The target is a MarR-type helix-turn-helix protein from Lactobacillales, or possibly one domain of it, and belongs to a family best known for regulating bacterial transcription.

Target sequence: MSEVLREIGSIARALDGISNLEFKELDLTKGQYLYLVRIQENPGIIPEHLAQLLRVDASTCSRALQKLTKQGFIEKHQLAHNKKSQILYVTAKGQEAADFIQRENRYSEKQALAGLTKDEVATLTGFLQHIRENIDKDWQLVKKGQHREY

Starting binder, a 123-residue nanobody: QVQLQESGGGLVQAGGSLRLSCTTSGLTFKILEMSWFRQAPGEEREFVGAIGGAVDLTDYADSVKGRFTISRDNAKNTFYLQMNSLKTEDTAVYYCAALVIDLSGGYTPYEYWGQGTQVTVSS

This is the structural model for those sequences.
């Protein structure tokens, strides 16, 4: 039982390490590929919503978007009817990079889940979703500046 | 090229309801946002509401908040405007508009418009 969170952390670090090595040719920094993929999956998303999806604060999201924009992976479009919001979308360069990232992600998933049945994968997914929902509660408190008791 | 077709307009009594549909078709594209606008005779075109193409993020003009609802059915490539508690001042030609990226072109956003459908609210 005490090993579950350690295993989650080890898996995440290994996958990030693989991604950092494989995405070096795309000139993407650690973590940037998540922003790019979420924008590619959600064309027209606004930065506030993207930050919510990725569970990051607004300033972290803004810095990542500035880098992706500078590198030519994404663009912003000002909506005529909503002067406060800019929607996000991937460029042709960004689409190509996102497609490569998605292919590598599917390969990693296939390798990681090898030897598990469909039912085992479904059960594991349900367990992980439950754990994520529990942690999301704490994230919302900490994001608002509240101190956790430990 | 993206084509938009509105339907569902007609004559309705004040207090009634109508649902407008906007069906999209065309070559490869991604929809960034779908919007509804309206134009009464002799007036400028007025924003009614919008919904994100992939994300159900909606925005409405103050004049229709609580009465109108935008939704979509991605399987049918169709966006809806449900209009409840209609008033005579809602009488207008209603247009759908789509902000899209053409995946076969330069990935530059373009806005396409339907031809409009008449909504008439009688007292």
């Amino acid at each position: 039982m005490s090993e579950v969170l350690r295993e989650i952390g080890s898996i995440a670090r290994a996958l990030d390490g693989i991604s950092n090595l494989e995405f070096k040719e795309l000139d993407l920094t650690k973590g940037q590929y998540l922003y790019l993929v979420r924008i590619q999956e959600n064309p027209g998303i606004i930065p506030e919503h993207l930050a919510q999806l990725l569970r990051v604060d607004a300033s972290t999201c803004s810095r990542a978007l500035q880098k992706l924009t500078k590198q030519g992976f994404i663009e912003k479009h000002q909506l005529a009817h909503n002067k406060k919001s800019q929607i996000l979308y991937v460029t042709a360069k960004g689409q190509e990079a996102a497609d490569f990232i998605q292919r590598e992600n599917r390969y990693s998933e296939k390798q990681a889940l090898a030897g598990l049945t469909k039912d085992e994968v479904a059960t594991l997914t349900g367990f992980l979703q439950h754990i994520r929902e529990n942690i999301d509660k704490d994230w919302q408190l900490v994001k608002k500046g509240q101190h956790r008791e430990y | 090229q993206v084509q938009l077709q509105e339907s569902g307009g007609g004559l309705v009594q004040a207090g009634g309801s109508l649902r407008l549909s906007c069906t999209t078709s065309g070559l490869t594209f991604k929809i960034l946002e779908m919007s509804w606008f309206r134009q009464a005779p002799g007036e400028e075109r007025e924003f009614v509401g919008a919904i994100g193409g992939a994300v159900d993020l909606t925005d409405y003009a103050d004049s229709v908040k609580g009465r109108f609802t935008i939704s979509r059915d991605n399987a049918k490539n169709t966006f809806y405007l449900q209009m409840n508690s209609l008033k005579t001042e809602d009488t207008a030609v209603y247009y759908c508009a789509a902000l899209v990226i053409d995946l076969s072109g330069g990935y530059t956003p373009y806005e396409y418009w339907g031809q409009g459908t008449q909504v008439t609210v009688s007292s």

The site centers on target strand residues His77, Ser85, Ile87, Tyr89 and Val90. Around them lie Pro43 to Ile46, Leu79, His81, Asn82 and Thr91 in loops, and His49, Ala92 and Gln95 in helices. Numbering is sequential along each chain and follows no antibody scheme.

All structures and binding effects described here are computed, not measured. Every substitution is in the binder, and each mutant is compared with the parent, meaning the best design up to that point.

## Pro109 to Tyr

Pro109, in CDR3, rests against target Tyr89. The Tyr mutant is predicted to engage the target less strongly than the parent, which is kept. No reliable binding arrangement emerges, possibly because a large aromatic ring does not fit the space that proline occupies.

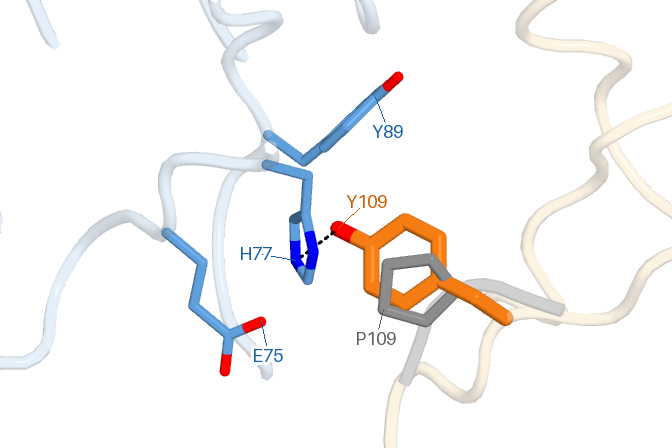
Pro109 to Tyr near target Glu75, His77 and Tyr89, with the old side chain gray, the new one orange and target residues blue. Only one of the repeated predictions is pictured each time, with dashes for its possible hydrogen bonds; the text follows the consensus of the predictions, so the two can differ.

## Ile101 to Leu

Ile101, also in CDR3, touches the same target Tyr89. Replacing it with Leu likely favors complex formation, and the mutant becomes the parent. Leu101 keeps that contact, so the gain may come from shape: moving the branch one carbon from the backbone could seat the side chain better on the ring.

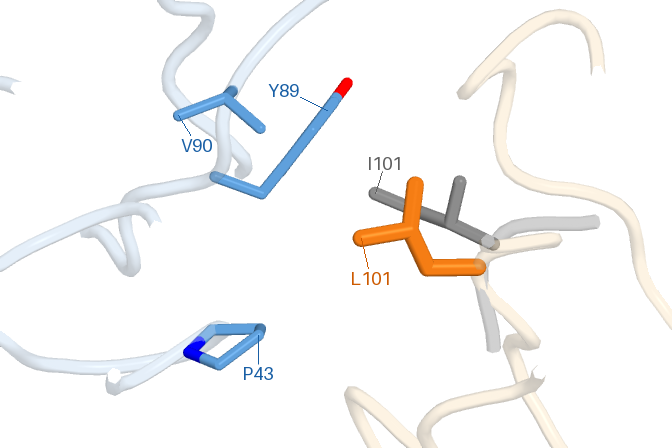
Ile101 to Leu with target Pro43, Tyr89 and Val90.

## Tyr107 to Val

Tyr107 of CDR3 lies against target Thr91, Ala92 and Gln95. Val is predicted to be a strongly affinity-reducing change and is not kept. The complex cannot be modelled with confidence. Valine is probably too short to cover the surface that the ring spans at the start of the target helix.

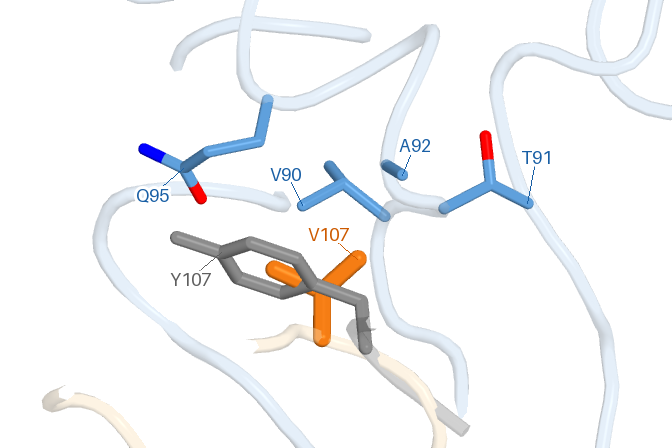
Tyr107 to Val with target Val90, Thr91, Ala92 and Gln95.

## Leu57 to Arg and Pro109 to Ala

Leu57, in CDR2, contacts target Ile46 and Leu79, while Pro109 meets target Tyr89. The double mutant is predicted to bind more strongly than the parent and replaces it.

Arg57 stays against target Ile46 and hydrogen bonds to the backbone of target Gly44, and Ala109 still meets Tyr89. Binder Asp59 also gains a hydrogen bond to target His81. Arginine may suit this position because its long stem offers nonpolar contact while its tip donates hydrogen bonds, but the two substitutions cannot be credited separately.

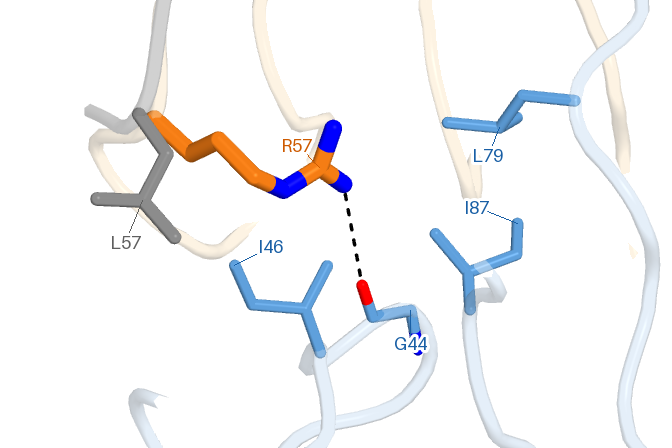
Leu57 to Arg with target Gly44, Ile46, Leu79 and Ile87, the old binder superimposed on the new pose.

## Met34 to Val

Met34, in CDR1, has no lasting contact with the target. Val likely leaves complex formation about the same, and the parent stands. Val34 is equally uninvolved, and a new contact between binder Val55 and target Ile45 brings no evident benefit.

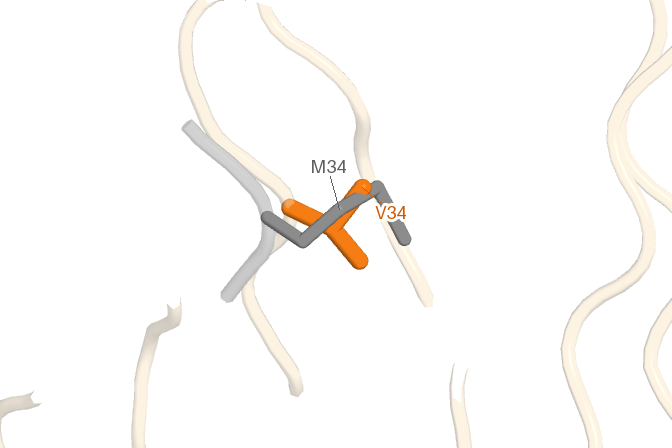
Met34 to Val, with no target residue near enough to draw.

## Leu32 to Ser

Leu32 of CDR1 sits among target Pro43, Gly44, Ile87 and Tyr89. Ser is predicted to reduce affinity sharply and is discarded. No dependable pose is found. A small hydroxyl side chain would presumably leave this largely hydrophobic patch unfilled.

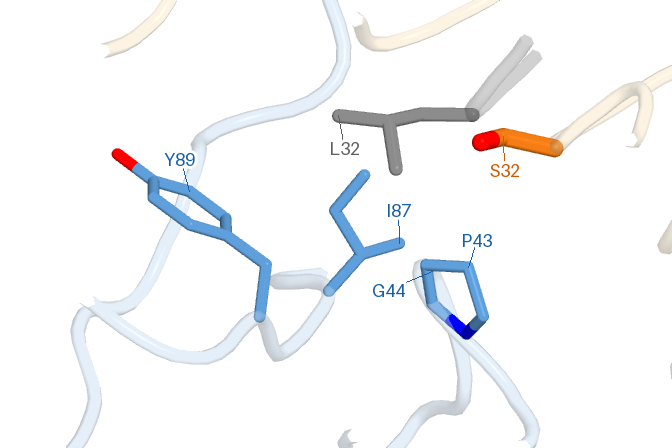
Leu32 to Ser with target Pro43, Gly44, Ile87 and Tyr89.

## Leu32 to Pro, Arg57 to Tyr, Gly105 to Arg and Tyr107 to Val

In the parent, Leu32 fills its hydrophobic patch and Arg57 engages target Gly44 and Ile46. Gly105 grazes target Ala92, and Tyr107 covers target Val90 to Ala92 and Gln95. The mutant is predicted to bind far less strongly and is dropped. Its placement on the target is uncertain. Val107 was very unfavorable alone and could explain this, leaving the other three effects unknown.

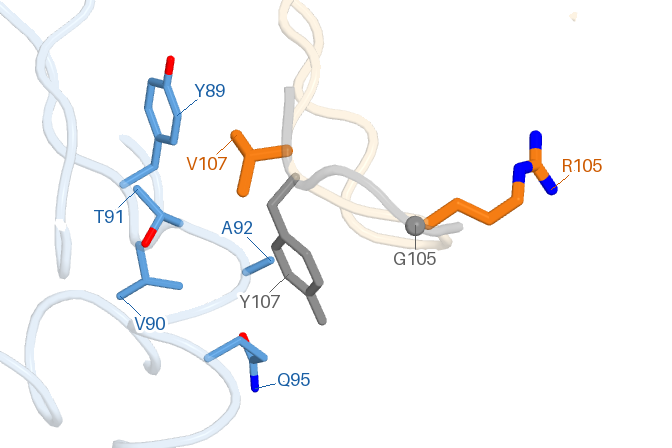
Tyr107 to Val and Gly105 to Arg with target Tyr89, Val90, Thr91, Ala92 and Gln95.

## Tyr107 to Glu

Tyr107 again starts against target Val90, Thr91, Ala92 and Gln95. Glu likely disfavors complex formation, so Tyr stays. Glu107 holds no steady contact, while binder Leu103 now meets target Thr91 and Gln95. That partial replacement may be why the loss is milder than with Val, although neither residue seems to supply the broad face of the ring.

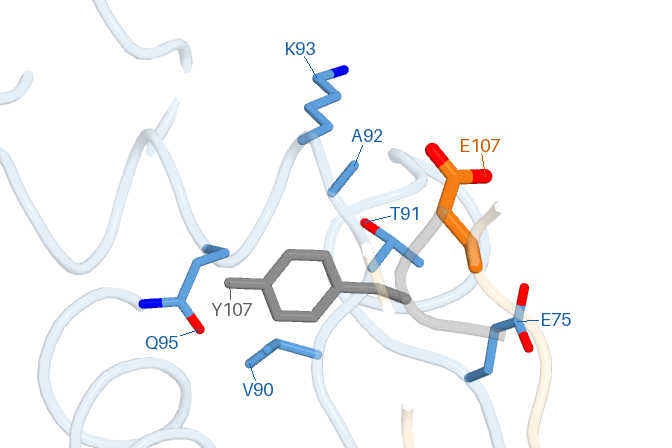
Tyr107 to Glu with target Glu75, Val90, Thr91, Ala92, Lys93 and Gln95.

## Thr28 to Gly, Glu33 to Val, Gly52 to Leu and Thr108 to Lys

Of these four, only Glu33 in CDR1 steadily engages the target, touching Leu79 and hydrogen bonding to His81. The combination is predicted to enhance affinity and becomes the parent.

Leu52, in CDR2, now reaches target Leu79, Val33 brushes target Leu79 and Ile87, and Gly28 and Lys108 make no stable contact. Binder Ala54 gains contact with target Gly44 and Ile45, while Leu32 and Arg57 lose their respective contact and hydrogen bond with Gly44. Hydrophobic cover over Leu79 plausibly outweighs the lost hydrogen bonds, though no substitution is isolated.

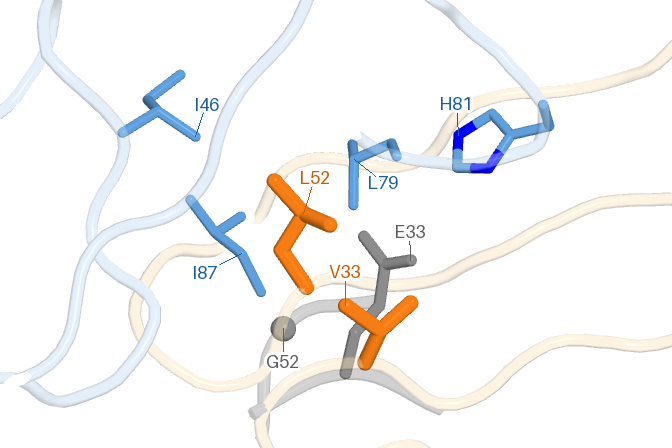
Glu33 to Val and Gly52 to Leu with target Ile46, Leu79, His81 and Ile87.

## Leu32 to Asn, Leu101 to Phe, Gly106 to Lys and Ala109 to Leu

Leu32, Leu101 and Ala109 all meet target Tyr89. Both leucines also touch target Pro43, Leu32 reaches target Ile87, and Gly106 skims target Ala92. This mutant is expected to engage the target far more weakly than the parent and is set aside. No convincing complex forms in the prediction. Polar Asn32 is a reasonable suspect, given the result with Ser, but the others may contribute.

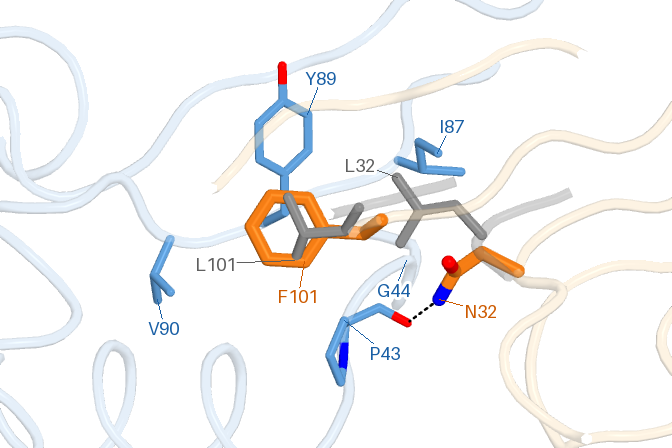
Leu32 to Asn and Leu101 to Phe with target Pro43, Gly44, Ile87, Tyr89 and Val90.

## Leu32 to Glu, Asp59 to Tyr, Leu99 to Val and Leu101 to Phe

Leu32 and Leu101 share target Pro43 and Tyr89, Asp59 of CDR2 hydrogen bonds to target His81, and Leu99 of CDR3 contacts target His77. Together the substitutions likely disfavor complex formation heavily, and none is kept. The pose is unresolved. Placing a charge in the hydrophobic patch and removing the carboxylate that pairs with His81 could each be costly.

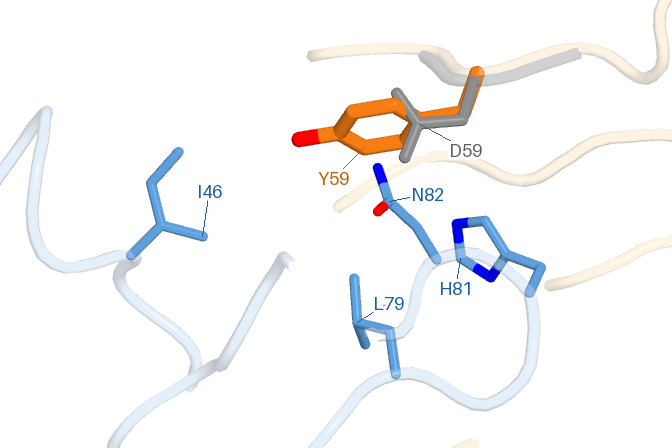
Asp59 to Tyr with target Ile46, Leu79, His81 and Asn82, the mutant superimposed on the earlier design's pose.

## Gly105 to Thr and Ala109 to Leu

Gly105 lies just within reach of target Ala92, and Ala109 rests on target Tyr89. The pair is predicted to be roughly affinity-neutral, so the parent is retained. Thr105 makes no steady contact, Leu109 meets target His77 as well as Tyr89, and binder Leu32 regains target Gly44. Position 109 thus appears to accommodate a medium aliphatic side chain, although the added contacts yield no net gain.

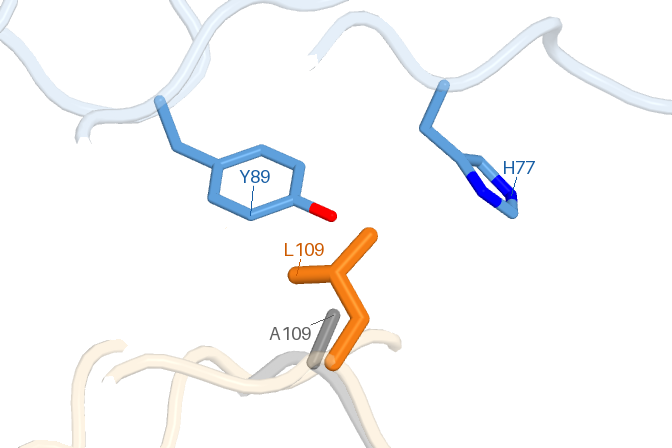
Ala109 to Leu with target His77 and Tyr89.

## Leu32 to Met, Asp59 to Phe, Leu101 to His and Tyr107 to Asp

The original residues span the site: Leu32 and Leu101 at target Pro43 and Tyr89, Asp59 at target His81, and Tyr107 around target Ala92. Predicted binding is far weaker than the parent's, and the mutant is rejected. It has no trustworthy pose. Asp107 may repeat the problem seen with Glu, but with several contacts disturbed at once, conservative Met32 cannot be judged.

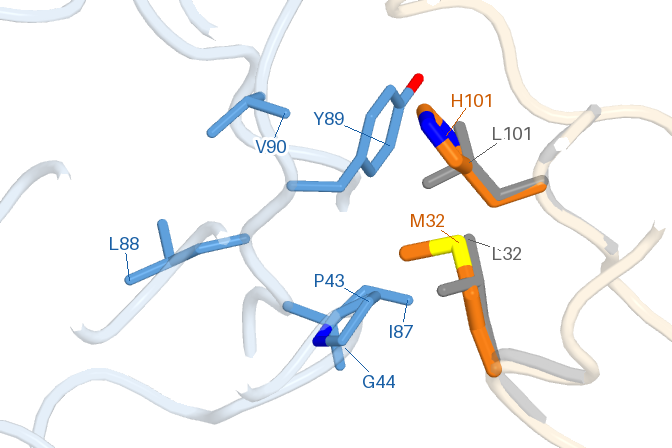
Leu32 to Met and Leu101 to His with target Pro43, Gly44, Ile87, Leu88, Tyr89 and Val90, the mutant overlaid on the earlier design's pose.

## Gly106 to Ser

Gly106, in CDR3, makes only glancing contact with target Ala92. Ser likely leaves complex formation essentially unaffected and is not adopted. Ser106 touches Ala92 just as lightly, suggesting that this peripheral position tolerates a small side chain without using it.

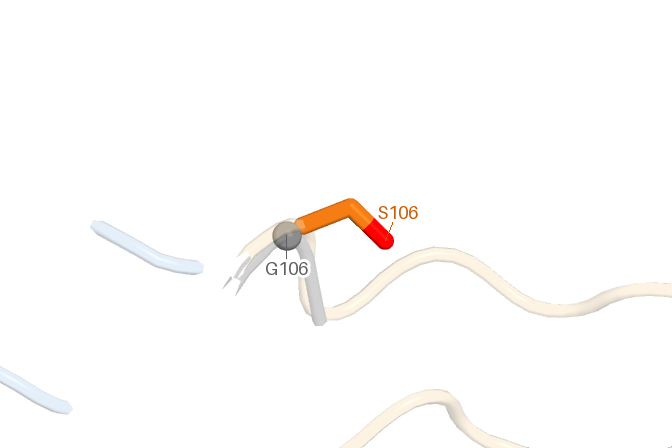
Gly106 to Ser, with no target residue close enough to show.

## Leu101 to Lys and Gly105 to Asp

Leu101 lies against target Pro43 and Tyr89, and Gly105 is at the fringe of target Ala92. The pair is predicted to lower affinity greatly and is not carried forward. The binder cannot be placed reliably. A charge between two target rings is the likelier cause, though Asp105 is not tested alone.

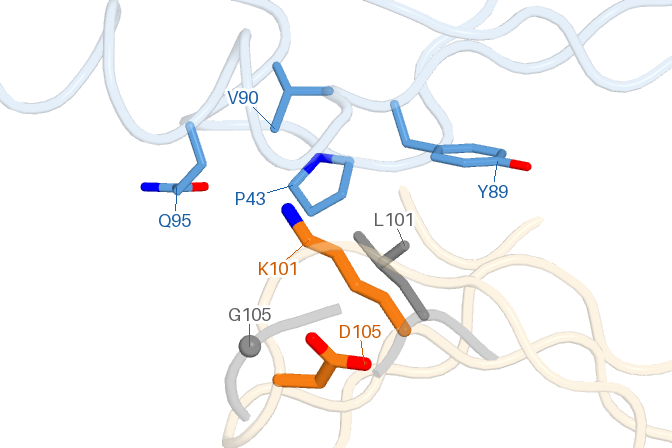
Leu101 to Lys and Gly105 to Asp with target Pro43, Tyr89, Val90 and Gln95.

## Gly53 to Pro

Gly53, in CDR2, has no persistent target contact. The Pro mutant is predicted to engage the target more strongly and becomes the parent. Pro53 makes no steady contact either, and target Ile45 merely changes partners, from binder Ala54 to Val55. The contacts do not explain the gain, but proline may stiffen the loop in a useful conformation.

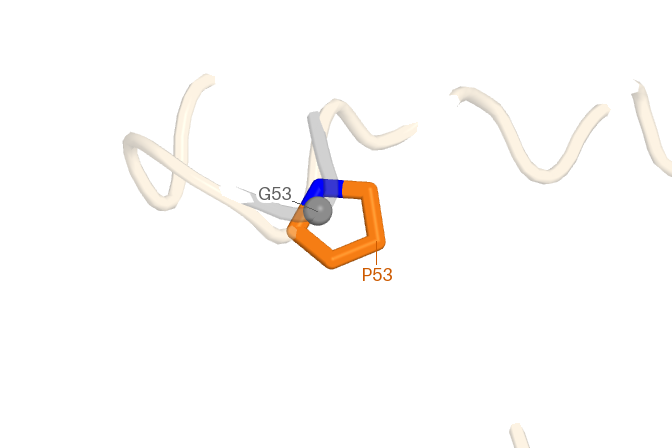
Gly53 to Pro, with no target residue within drawing range.

## Leu32 to Phe and Ala109 to Thr

Leu32 contacts target Pro43, Ile87 and Tyr89, the last shared with Ala109. These substitutions likely disfavor complex formation strongly, and the parent is kept. No credible pose results. Phe may be too bulky for the patch, implying that shape matters alongside hydrophobicity, but Thr109 could share responsibility.

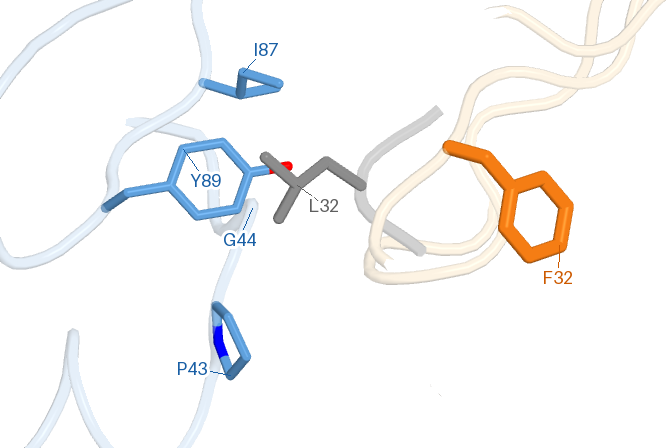
Leu32 to Phe with target Pro43, Gly44, Ile87 and Tyr89.

## The final design and the target's preferences

The best design overall is the Gly53 to Pro mutant, which also carries Gly28, Val33, Leu52, Arg57, Leu101, Lys108 and Ala109. Its predicted binding is far better than that of the starting nanobody, and its interface is modelled with confidence.

Final sequence: QVQLQESGGGLVQAGGSLRLSCTTSGLGFKILVMSWFRQAPGEEREFVGAILPAVDRTDYADSVKGRFTISRDNAKNTFYLQMNSLKTEDTAVYYCAALVLDLSGGYKAYEYWGQGTQVTVSS

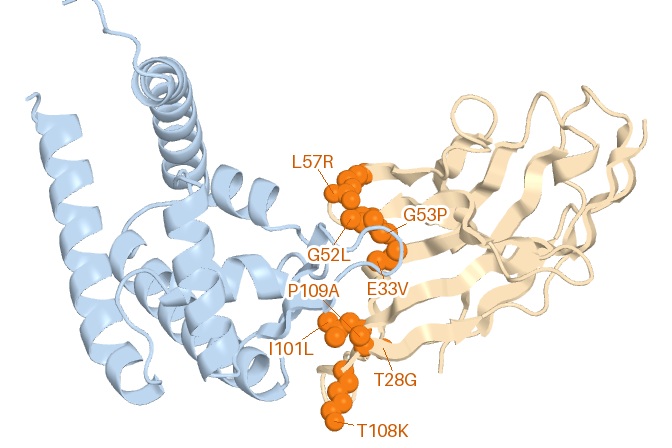
The final complex, with the target pale blue, the binder pale orange and side chains that differ from the start as orange spheres.

The predictions favor aliphatic side chains around target Tyr89: Leu32, which also meets target Pro43 and Ile87, Leu rather than Ile at 101, and Ala or possibly Leu at 109. They favor keeping aromatic Tyr107 against target Thr91, Ala92 and Gln95. Binder Lys30 and Leu99 add contacts with target Pro43 and His77, respectively.

In CDR2, the favored design has Pro53, with hydrophobic Leu52 on target Leu79 and Ile87, Ala54 on target Gly44, and Val55 on target Ile45 and His49. Polar side chains complete the interface: Arg57 now hydrogen bonds to target Ser85, and Asp59 to target His81, which framework Phe47 also touches. Support for Leu52 and Arg57 comes only from combined substitutions.

The clearest changes to avoid are Ser at 32, Val or Glu at 107, and Tyr at 109. Every other replacement of Leu32 or Leu101, and each loss of Asp59, also accompanies much weaker predicted binding, though only in combinations. Modest changes at 34, 105 and 106 appear to offer little.